# Mutating a nanobody against a bacterial FeoA family protein

The target is a bacterial FeoA family protein: MQPLHTIEEGASCQVQRIDGDTRFISRITSVGITPGCTIKVLRNKPFAPILVYSRDTVLAINKNEANRLLVKGDG

The starting nanobody, numbered sequentially rather than by an antibody scheme: EVQLVESGGGVVQPGGSLRLSCAASGFTVSDYDMYWYRQAAGIERELIAYILDDGSIFYVDSVKGRFTISRDNSENTMYLQMNSLRAEDTGLYYCARVDPLDDDTFGSVADRSHWGQGTLVTVSS

Backbone model:
Amino acid sequence: MQPLHTIEEGASCQVQRIDGDTRFISRITSVGITPGCTIKVLRNKPFAPILVYSRDTVLAINKNEANRLLVKGDG
Amino acid sequence: EVQLVESGGGVVQPGGSLRLSCAASGFTVSDYDMYWYRQAAGIERELIAYILDDGSIFYVDSVKGRFTISRDNSENTMYLQMNSLRAEDTGLYYCARVDPLDDDTFGSVADRSHWGQGTLVTVSS
Repeated sequence: MQPLHTIEEGASCQVQRIDGDTRFISRITSVGITPGCTIKVLRNKPFAPILVYSRDTVLAINKNEANRLLVKGDG
Repeated sequence: EVQLVESGGGVVQPGGSLRLSCAASGFTVSDYDMYWYRQAAGIERELIAYILDDGSIFYVDSVKGRFTISRDNSENTMYLQMNSLRAEDTGLYYCARVDPLDDDTFGSVADRSHWGQGTLVTVSS
């Protein structure tokens, strides 16, 4: 189980746990990121938000917030 | 002022081809992540392809192999070449420039974009 920002570009992963306060959890689940969902990392570059694709939606996530998404890689 | 103008839509038969253009002003196309979306009647806009500022390209499965995204920095224009068109490709096609993620910790790319007016593609026999 690892933070989202450690997943390579082009790889898919499954969300295992979301760490954060009630507001963060409410906001991120409202855009479709929930435990058990699969997301694909589209861009992961230094000093830039991570782009992910899930449920026909592209999300940009700041690296600090991506640390709150704990995932399991496809491997 | 940021402006995006889509063109190249029209009526085409199944199996036909169209080339859409997204002419940009007020910014340089290659400096931003650029997206193509489409919207059929009664349906939410759906992502079809993007080209990121670093040149990385993505296509959704339904268009992969049939559509090609590109850009021409000398014309400050993004393109979408659409081949082997099908009836389900009918819709209003939008290009979008993605705004930077400012004070938000995350957000949908669609909600943070500048959009054009759209160009209509109709695939019918």

All structures and outcomes here are computed predictions, not laboratory measurements.

1. Problem: The starting nanobody is our first reference, and it has no reliable pose from which to read contacts. Would D33->K, in its CDR1, tighten or loosen the grip on the target? Solution: Loosen it, the prediction says. The charge flips from negative to positive, but the mutant's pose is also uncertain, so no contact explains the loss.

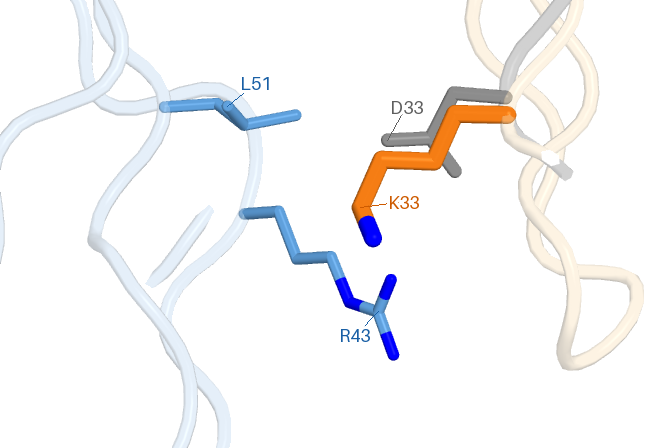
Binder D33->K with target R43 and L51, showing the old side chain in gray, the new one in orange and target residues in blue. In every panel, a dashed line is a polar contact in that particular model; a bond that most other predictions lack is treated as absent in the text.

2. Problem: What is the net effect on binding of D53->Y in the nanobody's CDR2? Solution: A predicted net loss. A small acid becomes a bulky aromatic, and with neither version placed reliably, the cause stays open.

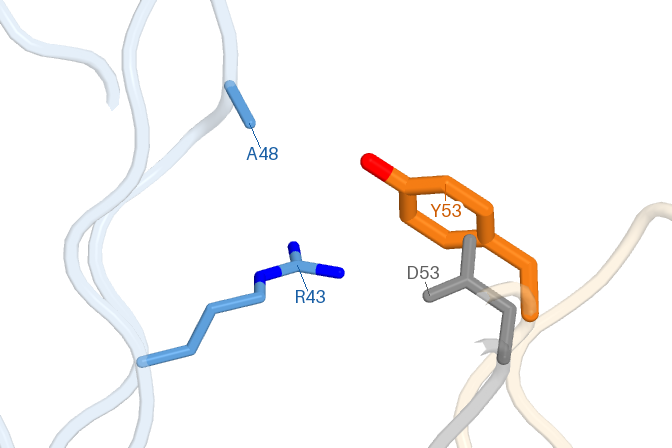
Binder D53->Y with target R43 and A48.

3. Problem: Would the framework mutation Y35->R strengthen the nanobody's grip? Solution: No, it weakens the modelled grip. A flexible, positive side chain replaces a ring, but there is no trustworthy pose to show why that matters.

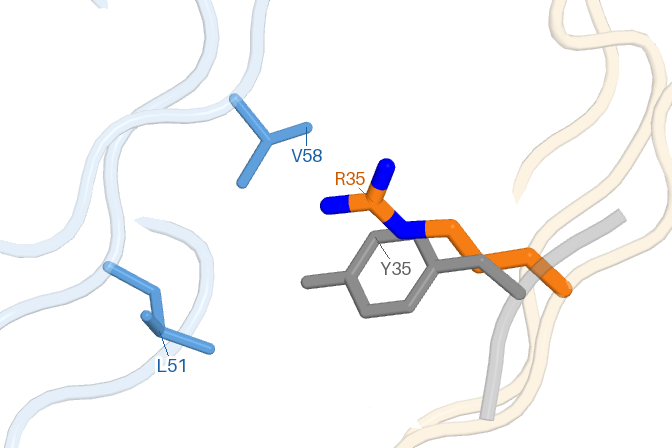
Binder Y35->R with target L51 and V58.

4. Problem: Does Y35->D, at the same framework position, compromise binding? Solution: No, it is predicted to roughly match the reference, which we keep. The ring seems dispensable here, so the previous loss may have come from adding arginine. The pose remains unresolved.

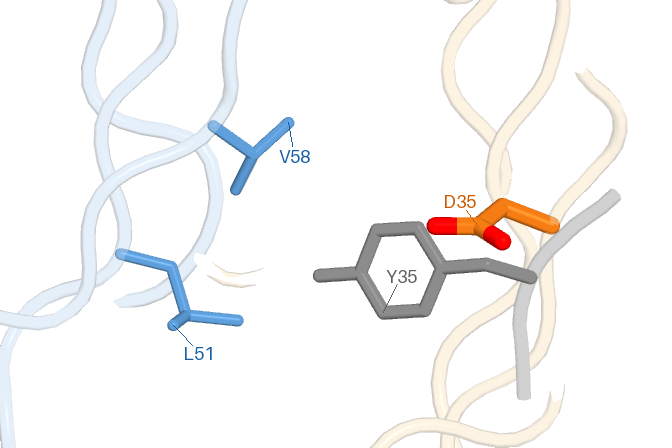
Binder Y35->D with target L51 and V58.

5. Problem: Would L101->P, in the nanobody's CDR3, tighten or loosen its hold? Solution: It is expected to loosen it. Proline could restrict the loop unfavorably, though without a settled pose that is a guess.

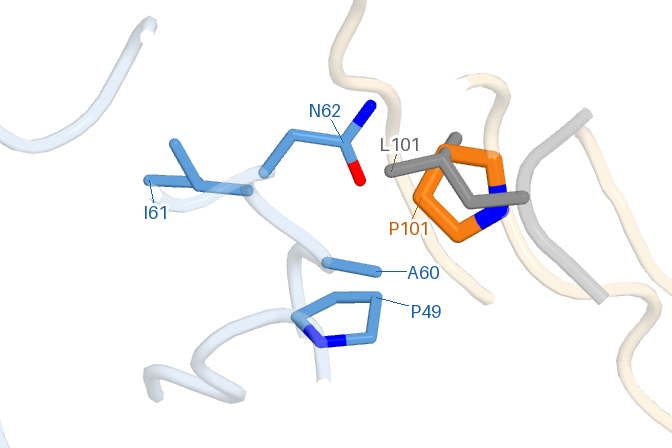
Binder L101->P with target P49, A60, I61 and N62.

6. Problem: What is the net effect of D33->Y/G107->M, which enlarges one residue in CDR1 and another in CDR3? Solution: A net loss in computed binding. The placement is still uncertain, and this pair alone cannot tell us which mutation is responsible.

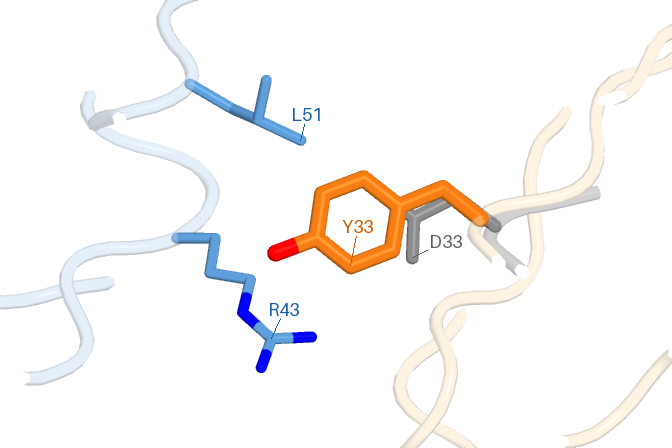
Binder D33->Y with target R43 and L51.

7. Problem: Would S108->P, at a CDR3 serine whose contacts are unknown, strengthen the grip? Solution: Yes, predicted binding strengthens, and this mutant becomes the reference. The nanobody now adopts a credible pose, with its P108 resting against target V31 and L59. Proline probably suits this nonpolar patch, and it may also hold the loop in a shape that fits.

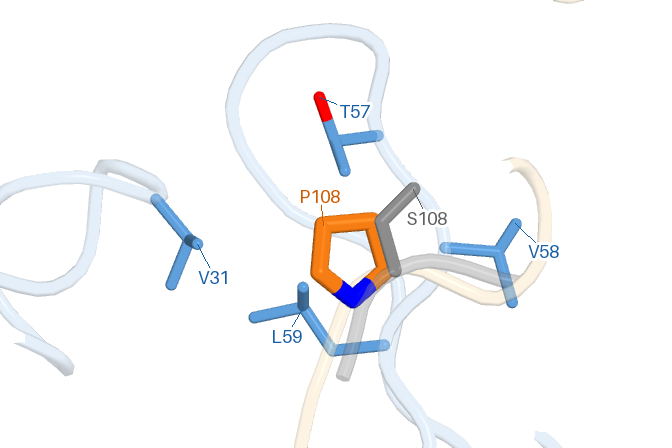
Binder S108->P with target V31, T57, V58 and L59.

8. Problem: In this pose, binder D33 forms a salt bridge with target R43. Does D33->Y alone compromise binding? Solution: No, the prediction is about level, and the reference stays. The tyrosine hydrogen-bonds to target R43 and lies against both it and L51. Those gains may offset the missing salt bridge and three contacts lost elsewhere: binder Y50, T105 and F106 with target L51, R27 and F24, respectively.

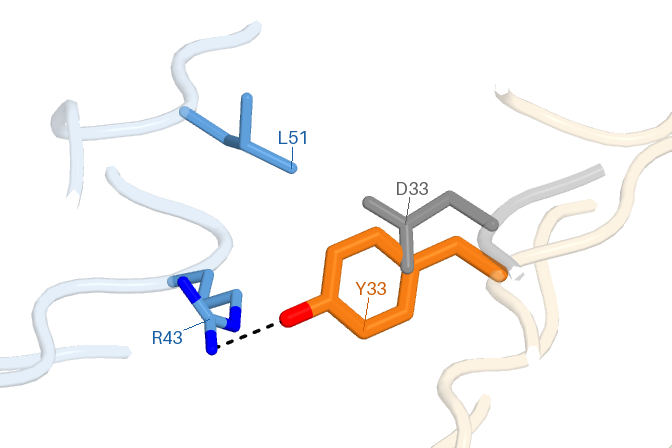
Binder D33->Y with target R43 and L51.

9. Problem: In CDR3, F106 nestles among target F24, R27, I28, V31, I61 and E65, while binder R112 grazes target A60. Would F106->V/R112->W tighten or loosen the grip? Solution: Likely neither, by the prediction, so the reference stands. The valine keeps only target E65, and the tryptophan finds no lasting partner. Binder T105 and P108 also let go of target R27 and V31. The contacts do not explain why so much can go at so little cost.

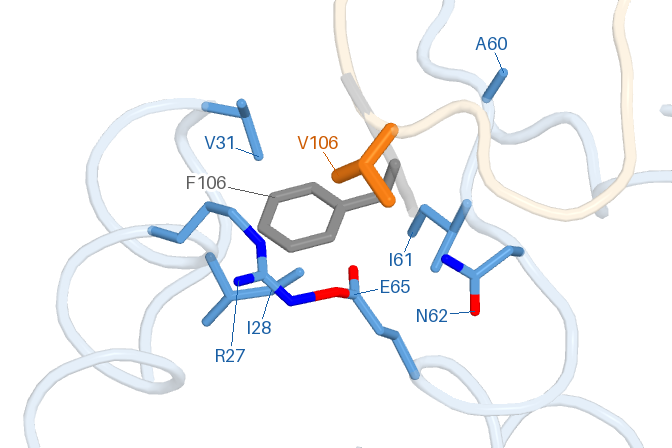
Binder F106->V with target R27, I28, V31, I61 and E65.

10. Problem: L52 in CDR2 leans on target R43. What is the net effect of L52->F? Solution: A predicted net gain, making this the new reference. The ring reaches target L42 as well as R43, plausibly covering more nonpolar surface. In the framework, Y37 gains a hydrogen bond to target T57, and binder L47 pairs its backbone with that of target D56. These gains apparently outweigh CDR3 contacts lost with target F24, R27 and V31.

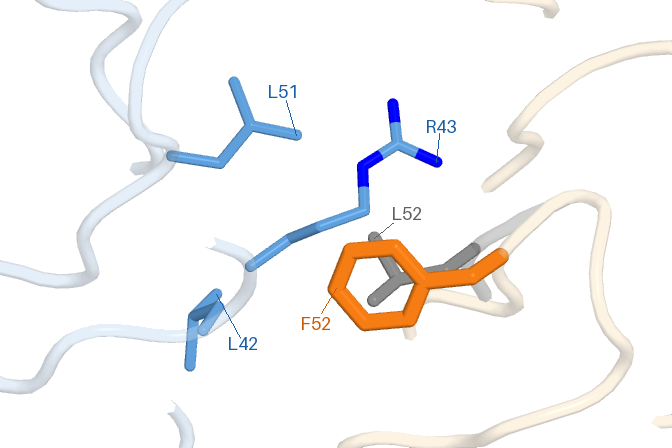
Binder L52->F with target L42, R43 and L51.

11. Problem: D104 in CDR3 makes a backbone hydrogen bond to target N62. Would D104->E strengthen the grip? Solution: No, modelled binding stays roughly where it was, and we keep aspartate. The longer acid only brushes target N62, while binder D54 gains a salt bridge with target R43, perhaps an even trade.

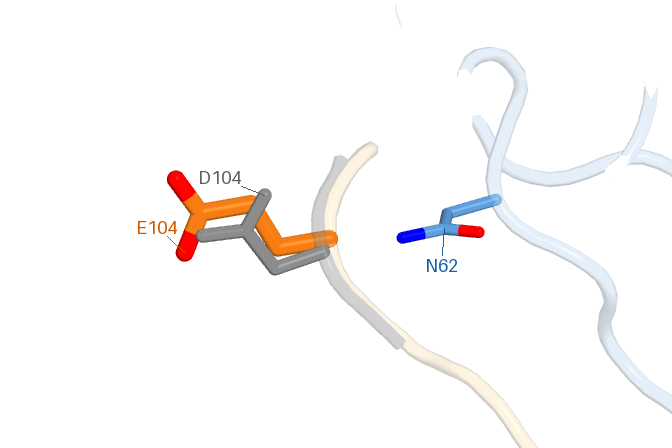
Binder D104->E with target N62.

12. Problem: I57 in CDR2 has no consistent partner, and P108 in CDR3 sits against target L59. Does I57->T/P108->S compromise binding? Solution: Yes, predicted binding falls sharply. The threonine also lacks a partner, and the serine merely skims target T57, V58 and L59. Since proline helped on its own in mutant 7, its removal is the likelier cause, though I57->T may contribute.

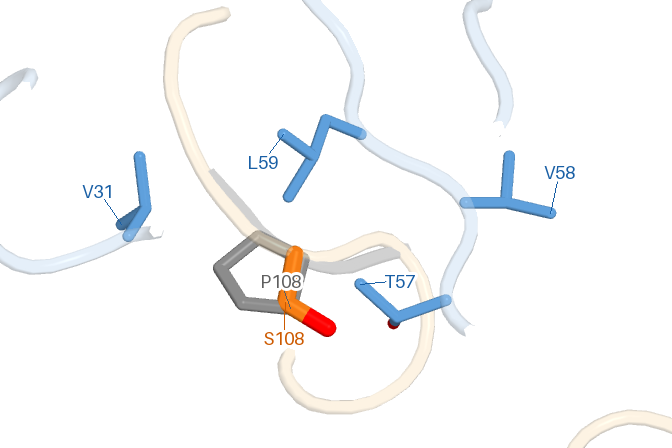
Binder P108->S with target V31, T57, V58 and L59.

13. Problem: F58 in CDR2 covers target K40, L42 and Y53, while binder F106 meets target R27, I28, V31, I61 and E65. Would F58->H/F106->Y tighten or loosen the hold? Solution: Loosen it greatly, in the model. The histidine retains only target L42. The tyrosine hydrogen-bonds to target R27 and still meets E65, but leaves the three nonpolar residues. Binder L47 and Y50 also lose their links to target D56 and V58. More polar rings probably suit these partly greasy sites poorly, but we cannot divide the blame.

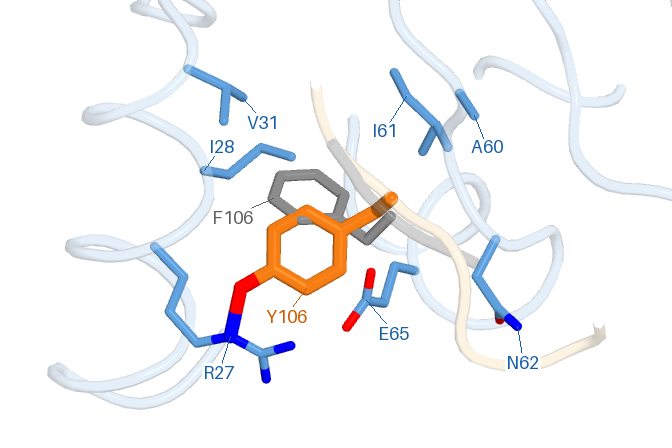
Binder F106->Y with target R27, I28, V31, I61 and E65.

14. Problem: G107 in CDR3 pairs its backbone with that of target A60. What is the net effect of G107->R? Solution: A net loss in predicted binding. That pairing survives, but binder T105 loses its backbone bond to target N62, and binder F106 leaves target R27. New contacts from binder D54 and P108 to target R43 and V31 do not compensate. A large side chain may distort the loop here, which would also fit the methionine in mutant 6.

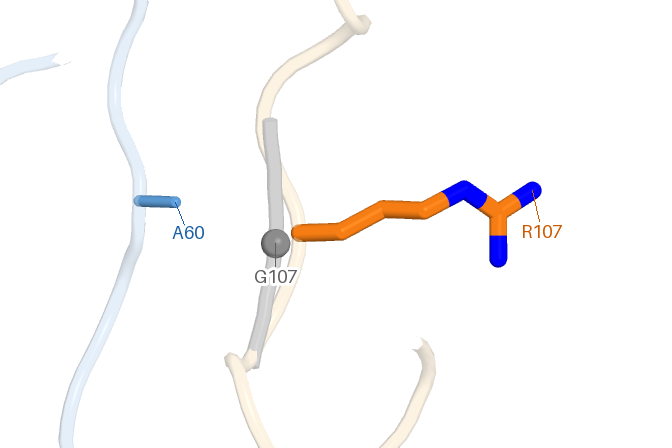
Binder G107->R with target A60.

15. Problem: F52 in CDR2 lies against target L42 and R43. Would F52->Y strengthen the grip? Solution: No, the computed grip is far weaker. Tyrosine keeps both contacts and adds a hydrogen bond to the backbone of target L42. Binder V109 gains contact with target L59, while binder Y37 loses its bond to target T57. These changes hardly explain so large a drop, though the hydroxyl may be costly to bury or may shift the pose.

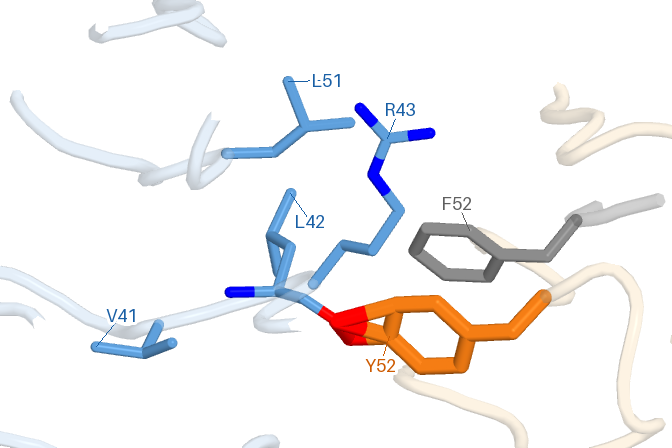
Binder F52->Y with target V41, L42, R43 and L51.

16. Problem: D103 in CDR3 only grazes target F47, A48, P49, N62 and K63, while binder F106 contacts target R27, I28, V31, I61 and E65. Does D103->E/F106->L compromise binding? Solution: No, it is a predicted improvement, and both mutations enter the reference. The glutamate settles against target F47 and A48 and pairs its backbone with K63, while the leucine keeps target R27 and V31. Binder T105 gains contact with target P49 and A60. Target R43 trades salt bridges with binder D33 and D53 for a hydrogen bond with binder S56. Glutamate's extra reach may seat the loop better, but this pair does not isolate it.

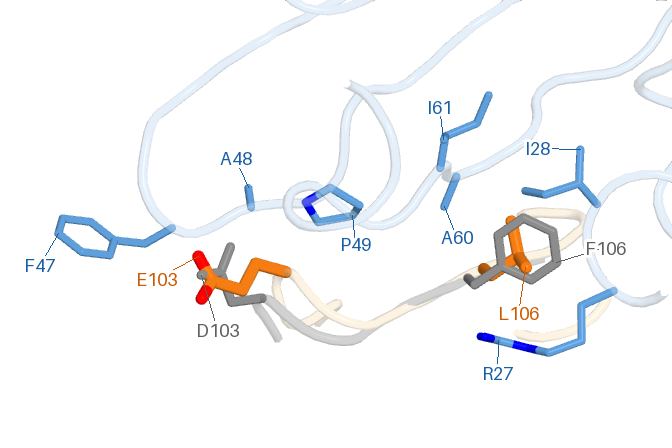
Binder D103->E/F106->L with target R27, I28, F47, A48 and P49.

17. Problem: Binder L106 touches target R27 and V31. Would L106->F tighten or loosen the grip? Solution: Likely neither, as the prediction is about even, so leucine stays. The ring adds target I28 and E65. Binder D104 regains its bond to target N62, while binder E103 loses its backbone bond to target K63. The tie suggests that D103->E drove the previous gain, and that the K63 bond is not essential.

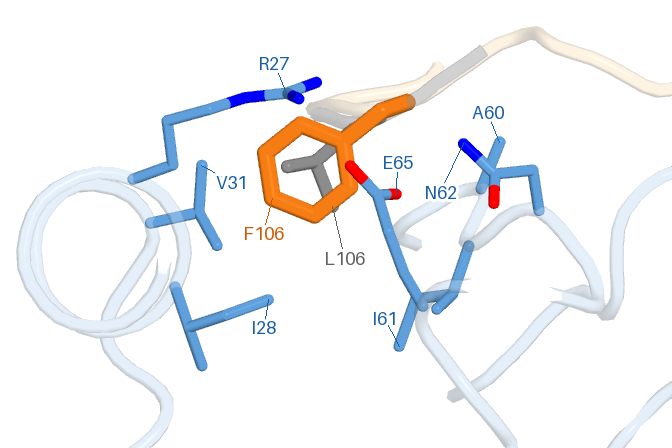
Binder L106->F with target R27, I28, V31 and E65.

The best design overall is mutant 16, which carries L52->F/D103->E/F106->L/S108->P. It is predicted to bind far better than the start, with moderate confidence in the modelled interface.

Its sequence: EVQLVESGGGVVQPGGSLRLSCAASGFTVSDYDMYWYRQAAGIERELIAYIFDDGSIFYVDSVKGRFTISRDNSENTMYLQMNSLRAEDTGLYYCARVDPLDEDTLGPVADRSHWGQGTLVTVSS

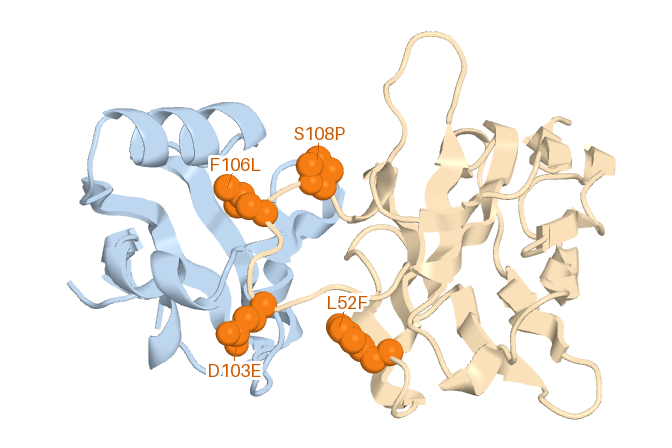
The final complex, with the target in pale blue, the binder in pale orange and the side chains that differ from the start as orange spheres.

What does this target want from a binder? The predictions favor a CDR3 that runs along a target strand, with binder T105, G107 and V109 making backbone hydrogen bonds to target N62, A60 and V58. Within that loop, they favor glycine at 107, proline at 108 against target L59, and probably glutamate at 103 against target F47 and A48. Binder position 106 accepts either leucine or phenylalanine beside the target helix bearing R27 and V31.

In CDR2, the favored design places phenylalanines at 52 and 58 around target L42, while acids at binder 53 and 54 face the target's positive R43 and K45. The framework contributes too, with Y37 bonding to target T57 and binder L47 lying on target Y53 and V58.

The predictions argue against tyrosine at binder 52, bulk at 107, serine at 108, and more polar rings at 58 and 106 together. In the starting nanobody, they also disfavor D33->K, Y35->R, D53->Y and L101->P. An added hydrogen bond is no guarantee of stronger predicted binding here, where loop shape and nonpolar fit appear to count for more.